# Designing a minibinder against cyclic pyranopterin monophosphate synthase

The target is bacterial cyclic pyranopterin monophosphate synthase.

Target sequence: MAEQKLTHVDASGEVTMVDVGDKAETRRRAVVRTRVLLGAETFALLRDSALPKGDVLTTAKIAGIMAAKRTWELIPMCHPLFLSKVDVRLTPVPADLSIEIEAEARTTGPTGVEMEALMAAQVAAMTVYDMCKAVQRDIRITDCRLVHKSGGKSGEFNEASGLS

Starting binder: SRERIVAEFKALLKTAAEIVDEAPALFVNNAEMRRFLFAAFFSLIEQDMRGEPEETIEEYKEKFRRKIEERIEEHRRALEQ

Backbone model:
């Protein structure tokens, strides 16, 4: 029996068997970016650590890491994964009064980690929102996207910033 | 398996130590941030150890607390210099 036909939709569109025997455990990485748009007063207070609920950037980082590890509880069809790395970087960008958030997840296994990175980025963003909402009600979270994925059989993905 | 639990615990320790190292003054000087750090990582230890005896889970949390508190104390001493 050719289990490879189960990794693709065949010409008839039929659901095929999962190809368990051919999926190698590989190092898998995903990177997601999102942005939180702030007003000038909120941004200044965040930069000065003058918000009443404490350090926004470190709190949001921890919340994002927790979310990555709990993704399987919230996203249907996700399996519990050992994540060899979860990192969430929050970078204030004064030029446009934003917080750029980049989440990275890594595992060794048969399954990609893009959902874990997506969840980490968005929960970090929501934590920034929550800790700043007393100062500003119209905070926007925007531009959530996968920017890099590697280690699967389908090859590497990079967000198009130029021709590849 | 016990090997997976140990590996996951070590990964959590490394992650928490890196967080402390990136913002040492915050964790030295802010009790609320220390409490949040421990609450968050204890929750992750509990998740990773689902099905283990409660006594064993508490042993891992205690070990985590000791190691991270030692790391914070090392930073406290360095900041006093």
């Amino acid at each position: 029996m050719a289990e490879q036909k189960l990794t693709h939709v065949d010409a008839s569109g039929e659901v095929t068997m999962v190809d368990v025997g051919d999926k190698a455990e590989t190092r898998r990485r995903a990177v997601v970016r999102t942005r939180v748009l702030l007003g000038a007063e909120t941004f200044a207070l965040l930069r000065d650590s003058a918000l009443p609920k404490g350090d926004v950037l470190t709190t949001a980082k921890i919340a994002g890491i927790m979310a990555a590890k709990r993704t399987w509880e919230l996203i249907p069809m996700c399996h519990p994964l050992f994540l060899s790395k979860v990192d969430v970087r929050l970078t204030p960008v004064p030029a446009d009064l934003s917080i750029e958030i980049e989440a990275e997840a890594r595992t060794t296994g048969p399954t990609g980690v893009e959902m874990e990175a997506l969840m980490a980025a968005q929960v970090a963003a929501m934590t920034v929102y929550d800790m700043c909402k007393a100062v500003q009600r119209d905070i926007r979270i925007t531009d959530c996207r996968l920017v890099h994925k590697s280690g699967g059989k389908s090859g590497e993905f990079n967000e198009a910033s130029g021709l590849s | 398996s016990r090997e997976r639990i140990v590996a996951e615990f070590k990964a959590l320790l490394k992650t928490a130590a890196e967080i402390v190292d990136e913002a040492p003054a915050l964790f030295v000087n802010n009790a609320e941030m220390r409490r949040f750090l421990f609450a968050a990582f204890f929750s992750l230890i509990e998740q990773d150890m689902r099905g283990e005896p409660e006594e064993t889970i508490e042993e891992y949390k205690e070990k985590f607390r000791r190691k991270i508190e030692e790391r914070i104390e090392e930073h406290r001493r360095a900041l006093e210099q």

All structures and effects on binding described here come from computer prediction, and none from a lab measurement.

## Helices 1 and 3 of the binder

So here's the deal with the A11V/Q47L variant: it is predicted to bind much worse than the template, meaning the best design so far, which for now is the starting binder. In the template, A11 on helix 1 has no steady contact, while Q47 on helix 3 hydrogen-bonds to target R70 and the backbone of target K69. The variant has no reliable bound pose. Leucine cannot make those hydrogen bonds, so Q47L is a reasonable suspect, but the swaps come together and neither can be singled out.

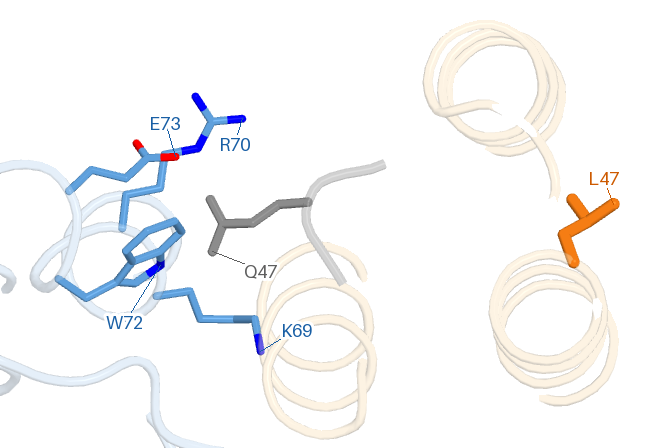
Q47L overlaid on the template's pose near K69, R70, W72 and E73, with the old side chain in gray, the new one in orange and target residues in blue. Each close-up shows one of several predicted models, with close polar atoms joined by dashes; the text follows the consensus of the predictions, so the two can differ.

Should L12F/Q47N be adopted, the target is expected to be held far more weakly. Binder L12, on helix 1, rests against target K69, so both swaps act on the same spot, and again no dependable complex emerges. Phenylalanine may crowd the lysine, or asparagine, one carbon shorter than glutamine, may fall short of its partners.

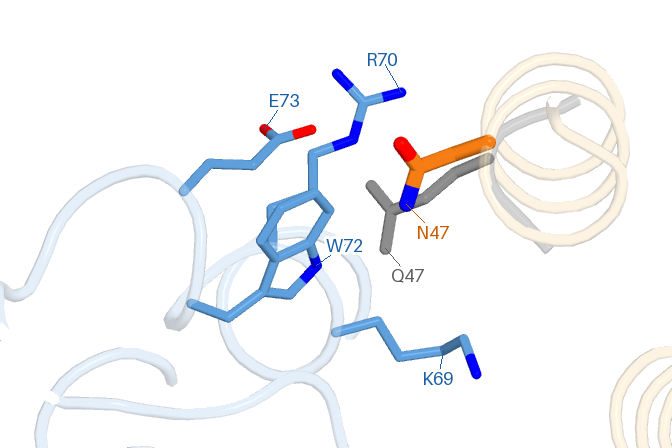
Q47N overlaid on the template's pose, with target K69, R70, W72 and E73.

Once E32D is introduced, the modelled interaction weakens sharply. E32 sits on binder helix 3 with no steady target contact, yet shortening it leaves the binder without a convincing pose. The contacts don't explain this. Aspartate suits helices less well than glutamate, so the fold may be involved, or the starting pose may simply be easy to upset.

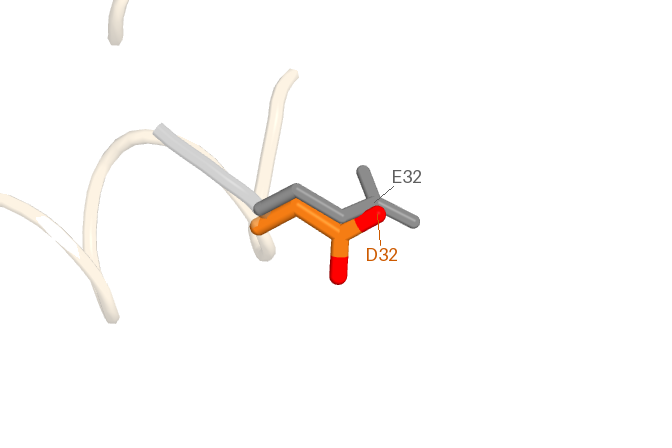
E32D overlaid on the template's pose, with no target residue close enough to show.

As long as Q47R is included, the binder is predicted to underperform the template badly. This time position 47 changes alone, and the pose still becomes uncertain. Arginine puts a long, positive side chain beside target K69 and R70, and it cannot accept a hydrogen bond as glutamine can. A need for a neutral amide of the right length would fit the leucine, asparagine and arginine results alike.

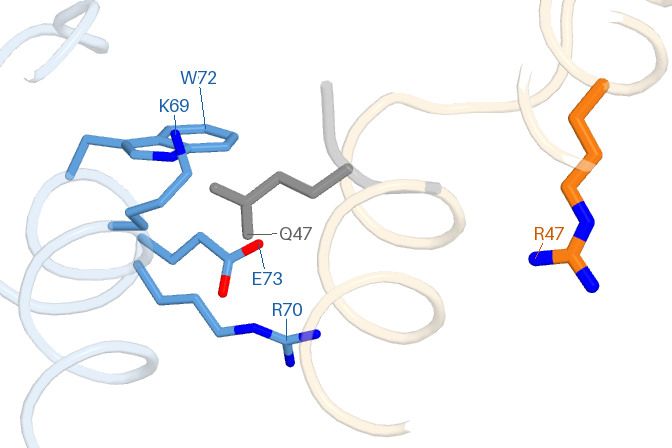
Q47R overlaid on the template's pose, beside target K69, R70, W72 and E73.

With M33Q on the binder, predicted affinity falls far below the template's. M33, on helix 3, lies against target T58, and the glutamine version has no trustworthy placement. The side chains are similar in size, which suggests that methionine's nonpolar character is what counts here. All the swaps so far are dropped.

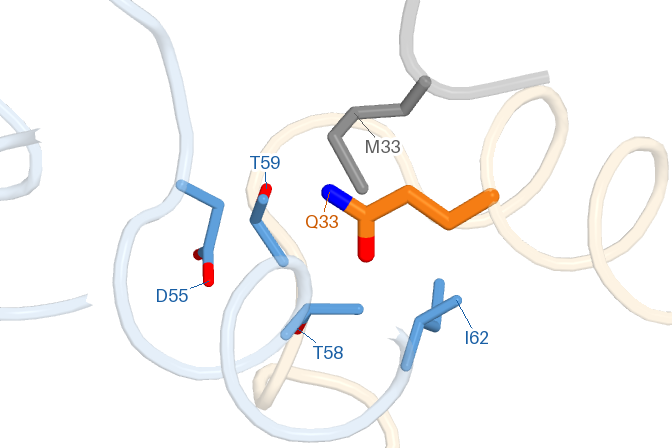
M33Q overlaid on the template's pose, near target D55, T58, T59 and I62.

## Helix 4 and the contacts along the target helix

Here's the deal with R65E: it is predicted to bind the target much better. Binder position 65 is on helix 4, and neither arginine nor glutamate steadily touches the target, so direct contacts offer no explanation. The charge reversal might suit a target face carrying K61, K69 and R70, or it might steady the binder's helix by reducing repulsion with its own R66 and other nearby positive residues. R65E goes into the template.

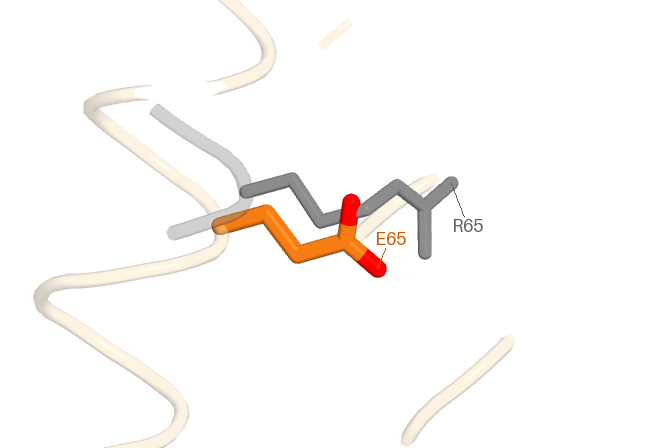
R65E on the binder, with no target residue near enough to be drawn.

Should E22Q/F36N be adopted, the computed hold on the target becomes far weaker. In the template, E22 on helix 1 forms a salt bridge with target K61, and F36 on helix 3 covers target T59 and I62. The variant gives up both the charge and the ring, and it finds no reliable pose. Either loss could be responsible, and the pair is discarded.

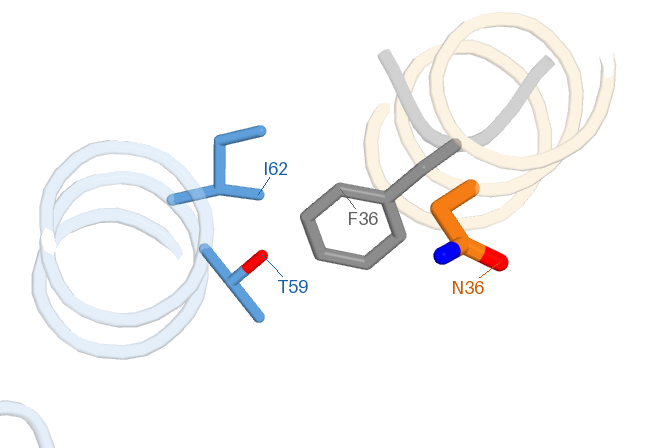
F36N shown with target T59 and I62.

Once I19L is introduced, the predicted interaction weakens greatly. Isoleucine at this helix 1 position sits against target K61 and I62, and leucine touches the same residues, so the contacts alone don't account for the drop. Isoleucine branches closer to the backbone, and that shape may fit the space better. The template keeps I19.

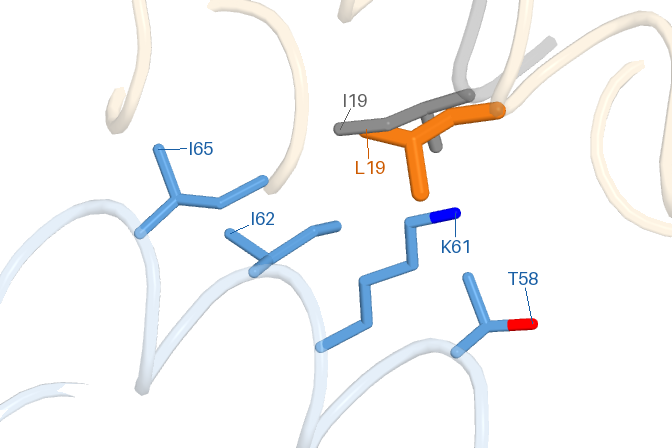
I19L shown with target T58, K61, I62 and I65.

As long as L44M is included, the binder is expected to outbind the template. L44, on helix 3, contacts target M66 and K69. Methionine keeps these partners and also reaches target I65. Its longer, flexible side chain plausibly fills more of this patch, where even the lysine offers a nonpolar stem to lean on. L44M joins R65E in the template.

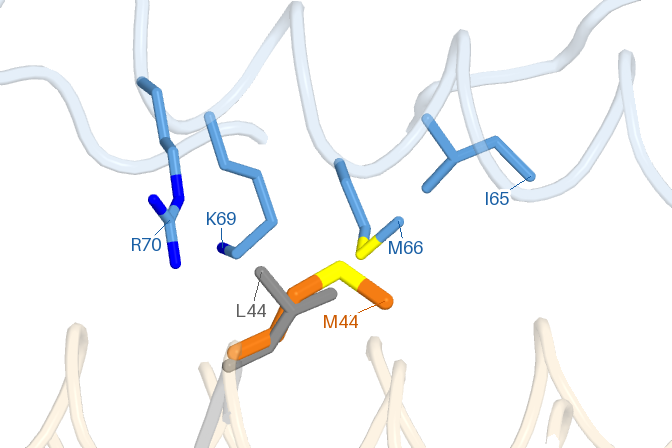
L44M shown with target I65, M66, K69 and R70.

For E22W, predicted affinity is far lower than the template's. Tryptophan cannot keep the salt bridge to target K61, and the binder no longer settles into a clear pose. Both variants that remove the charge from binder position 22 fare badly, which supports a role for the ion pair, though the ring's bulk could also hurt. E22 stays.

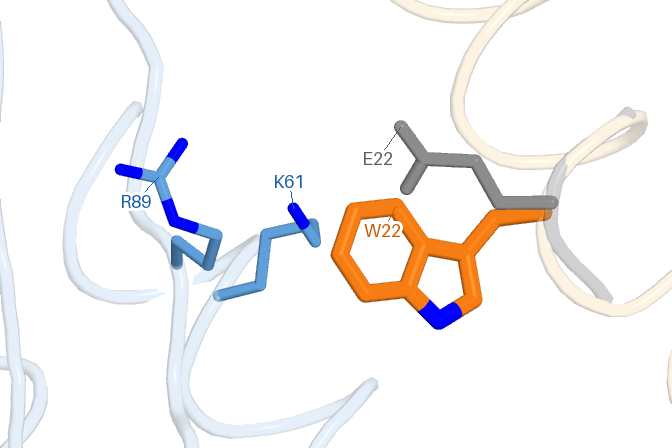
E22W overlaid on the template's pose, near target K61 and R89.

## Around target T58 and F82

So here's the deal with F27H: the prediction is much worse binding. F27, on binder helix 2, presses against target T58, and with histidine there the pose is uncertain. Histidine is still aromatic but is smaller and considerably more polar, so it may be a poor neighbour for the threonine's methyl group or for the binder's own nonpolar residues. The swap is left out.

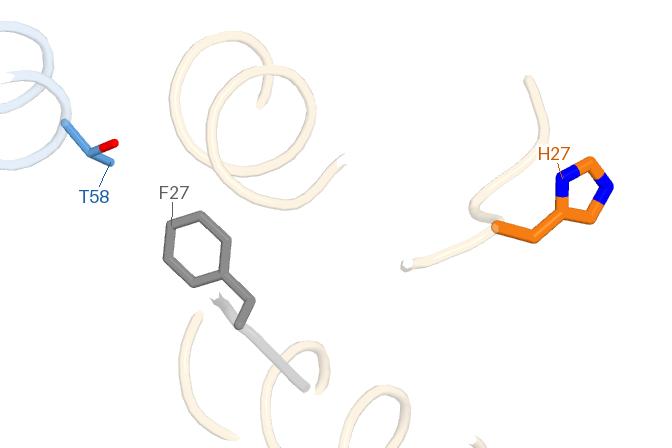
F27H overlaid on the template's pose, next to target T58.

Should A11V/A40S be adopted, the target is predicted to be held more tightly. In the current template, binder A11 only grazes target F82, L83 and S84, whereas valine makes firm contact with F82 and S84. On helix 3, serine at position 40 touches target M66 just as alanine does. The visible gain is at the valine, which seems to fill a small gap, but neither swap is tested alone, so the credit belongs to the pair. A11V is evidently tolerable here, adding to the suspicion that Q47L spoils the first variant, although the template has since changed. Both A11V and A40S are carried forward.

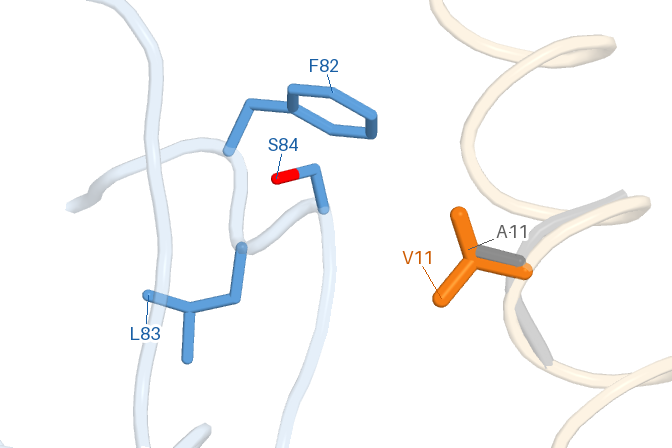
A11V shown with target F82, L83 and S84.

Once F27M is introduced, the modelled interaction stays about as strong. Methionine only brushes target T58, where phenylalanine makes full contact, and binder I19 loses its contact with target I62. Set beside the histidine result on the previous template, this suggests that nonpolar character matters more at position 27 than an aromatic ring does. With nothing gained, F27 remains.

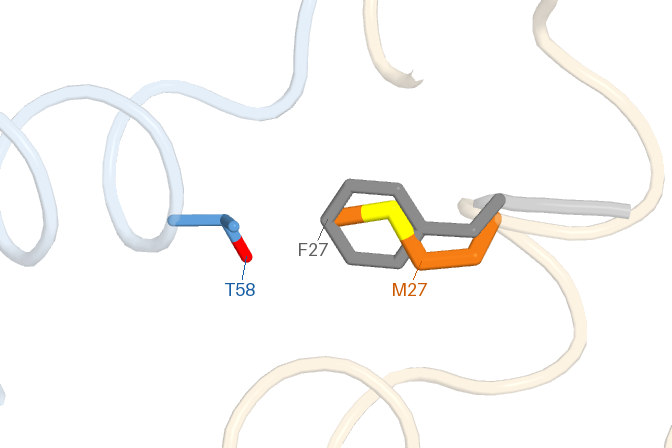
F27M shown with target T58.

As long as R4W is included, the binder should track the template closely in predicted binding. R4, near the start of helix 1, lies against target F82, and tryptophan extends that contact to L81. Elsewhere, binder E8 gains a salt bridge with target K69 and binder T15 gains contact with target I65, but binder E22 comes close to the like-charged target D87. These changes may offset one another, or the added contacts may be worth little. R4 is retained.

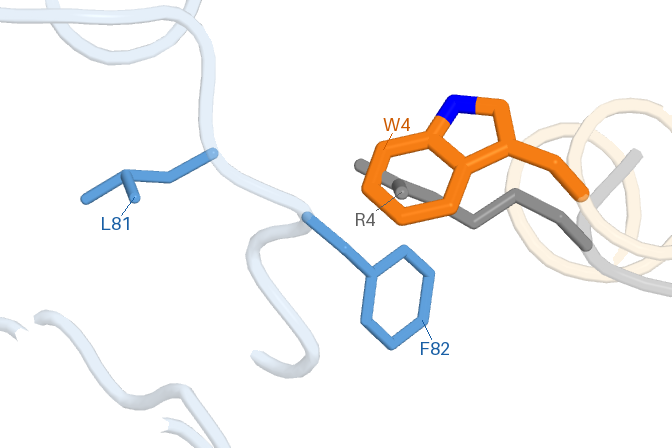
R4W shown with target L81 and F82.

With F36Q on the binder, predicted affinity roughly matches the template's. The ring's packing against target T59 and I62 gives way to a hydrogen bond with T59. Binder T15 picks up target I65, while binder I19 loses target I62. The polar contact may compensate for the lost packing, so a ring is not essential here. That makes E22Q a likelier culprit in E22Q/F36N, though the shorter asparagine might miss T59 and the templates differ. F36 is kept.

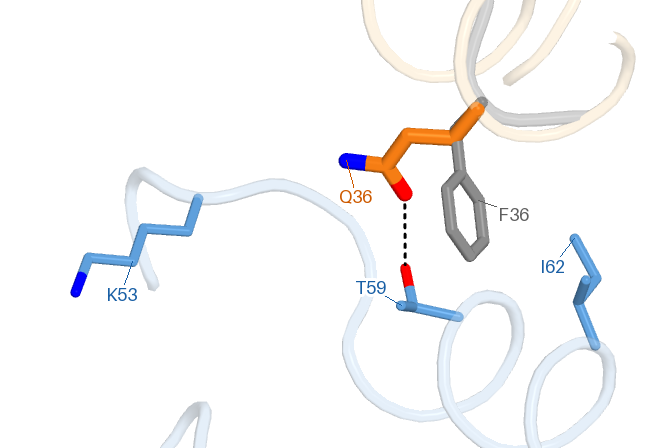
F36Q shown with target K53, T59 and I62.

## The interface as a whole

The best design is the starting binder with A11V/A40S/L44M/R65E. It is predicted to bind far better than the start, and its interface is modelled with confidence.

Final binder: SRERIVAEFKVLLKTAAEIVDEAPALFVNNAEMRRFLFASFFSMIEQDMRGEPEETIEEYKEKFERKIEERIEEHRRALEQ

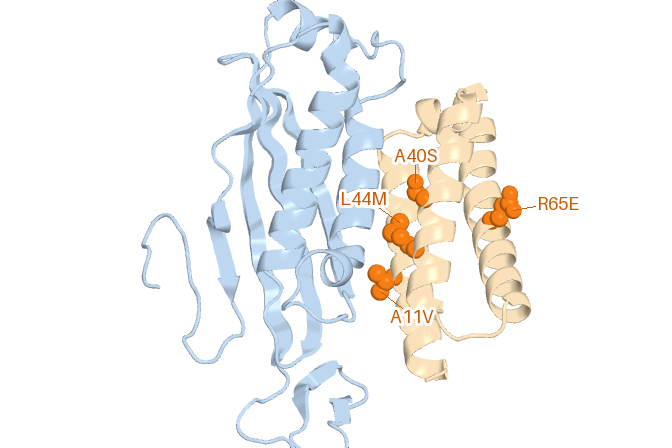
The final complex, with the target in pale blue, the binder in pale orange and the side chains that differ from the start as orange spheres.

The predictions favor nonpolar side chains along the target helix from T58 to K69. Binder L26, F27 and M33 gather around target T58, I19 and F36 cover I62, and M44 spans I65, M66 and K69. Position 19 prefers isoleucine to leucine, and position 44 prefers methionine to leucine. There is some freedom to use methionine at 27 or glutamine at 36, though neither brings a gain.

On the target's F82 loop, the predictions favor valine at binder position 11, tested together with serine at 40 against target M66. Binder R4, A7 and E8 also touch F82, and tryptophan at 4 offers no net advantage.

The favored polar contacts are binder E22 paired with target K61 and binder Q47 bonded to the backbone of target K69. Binder D48 pairs with target K69 and binder S43 bonds to target R70, though neither is varied. Away from the interface, glutamate is favored at both binder positions 32 and 65, for reasons the contacts don't reveal.

What the predictions disfavor is removing the charge at binder position 22, replacing Q47, putting histidine at 27 or glutamine at 33, and assuming that a conservative swap such as I19L or E32D is harmless.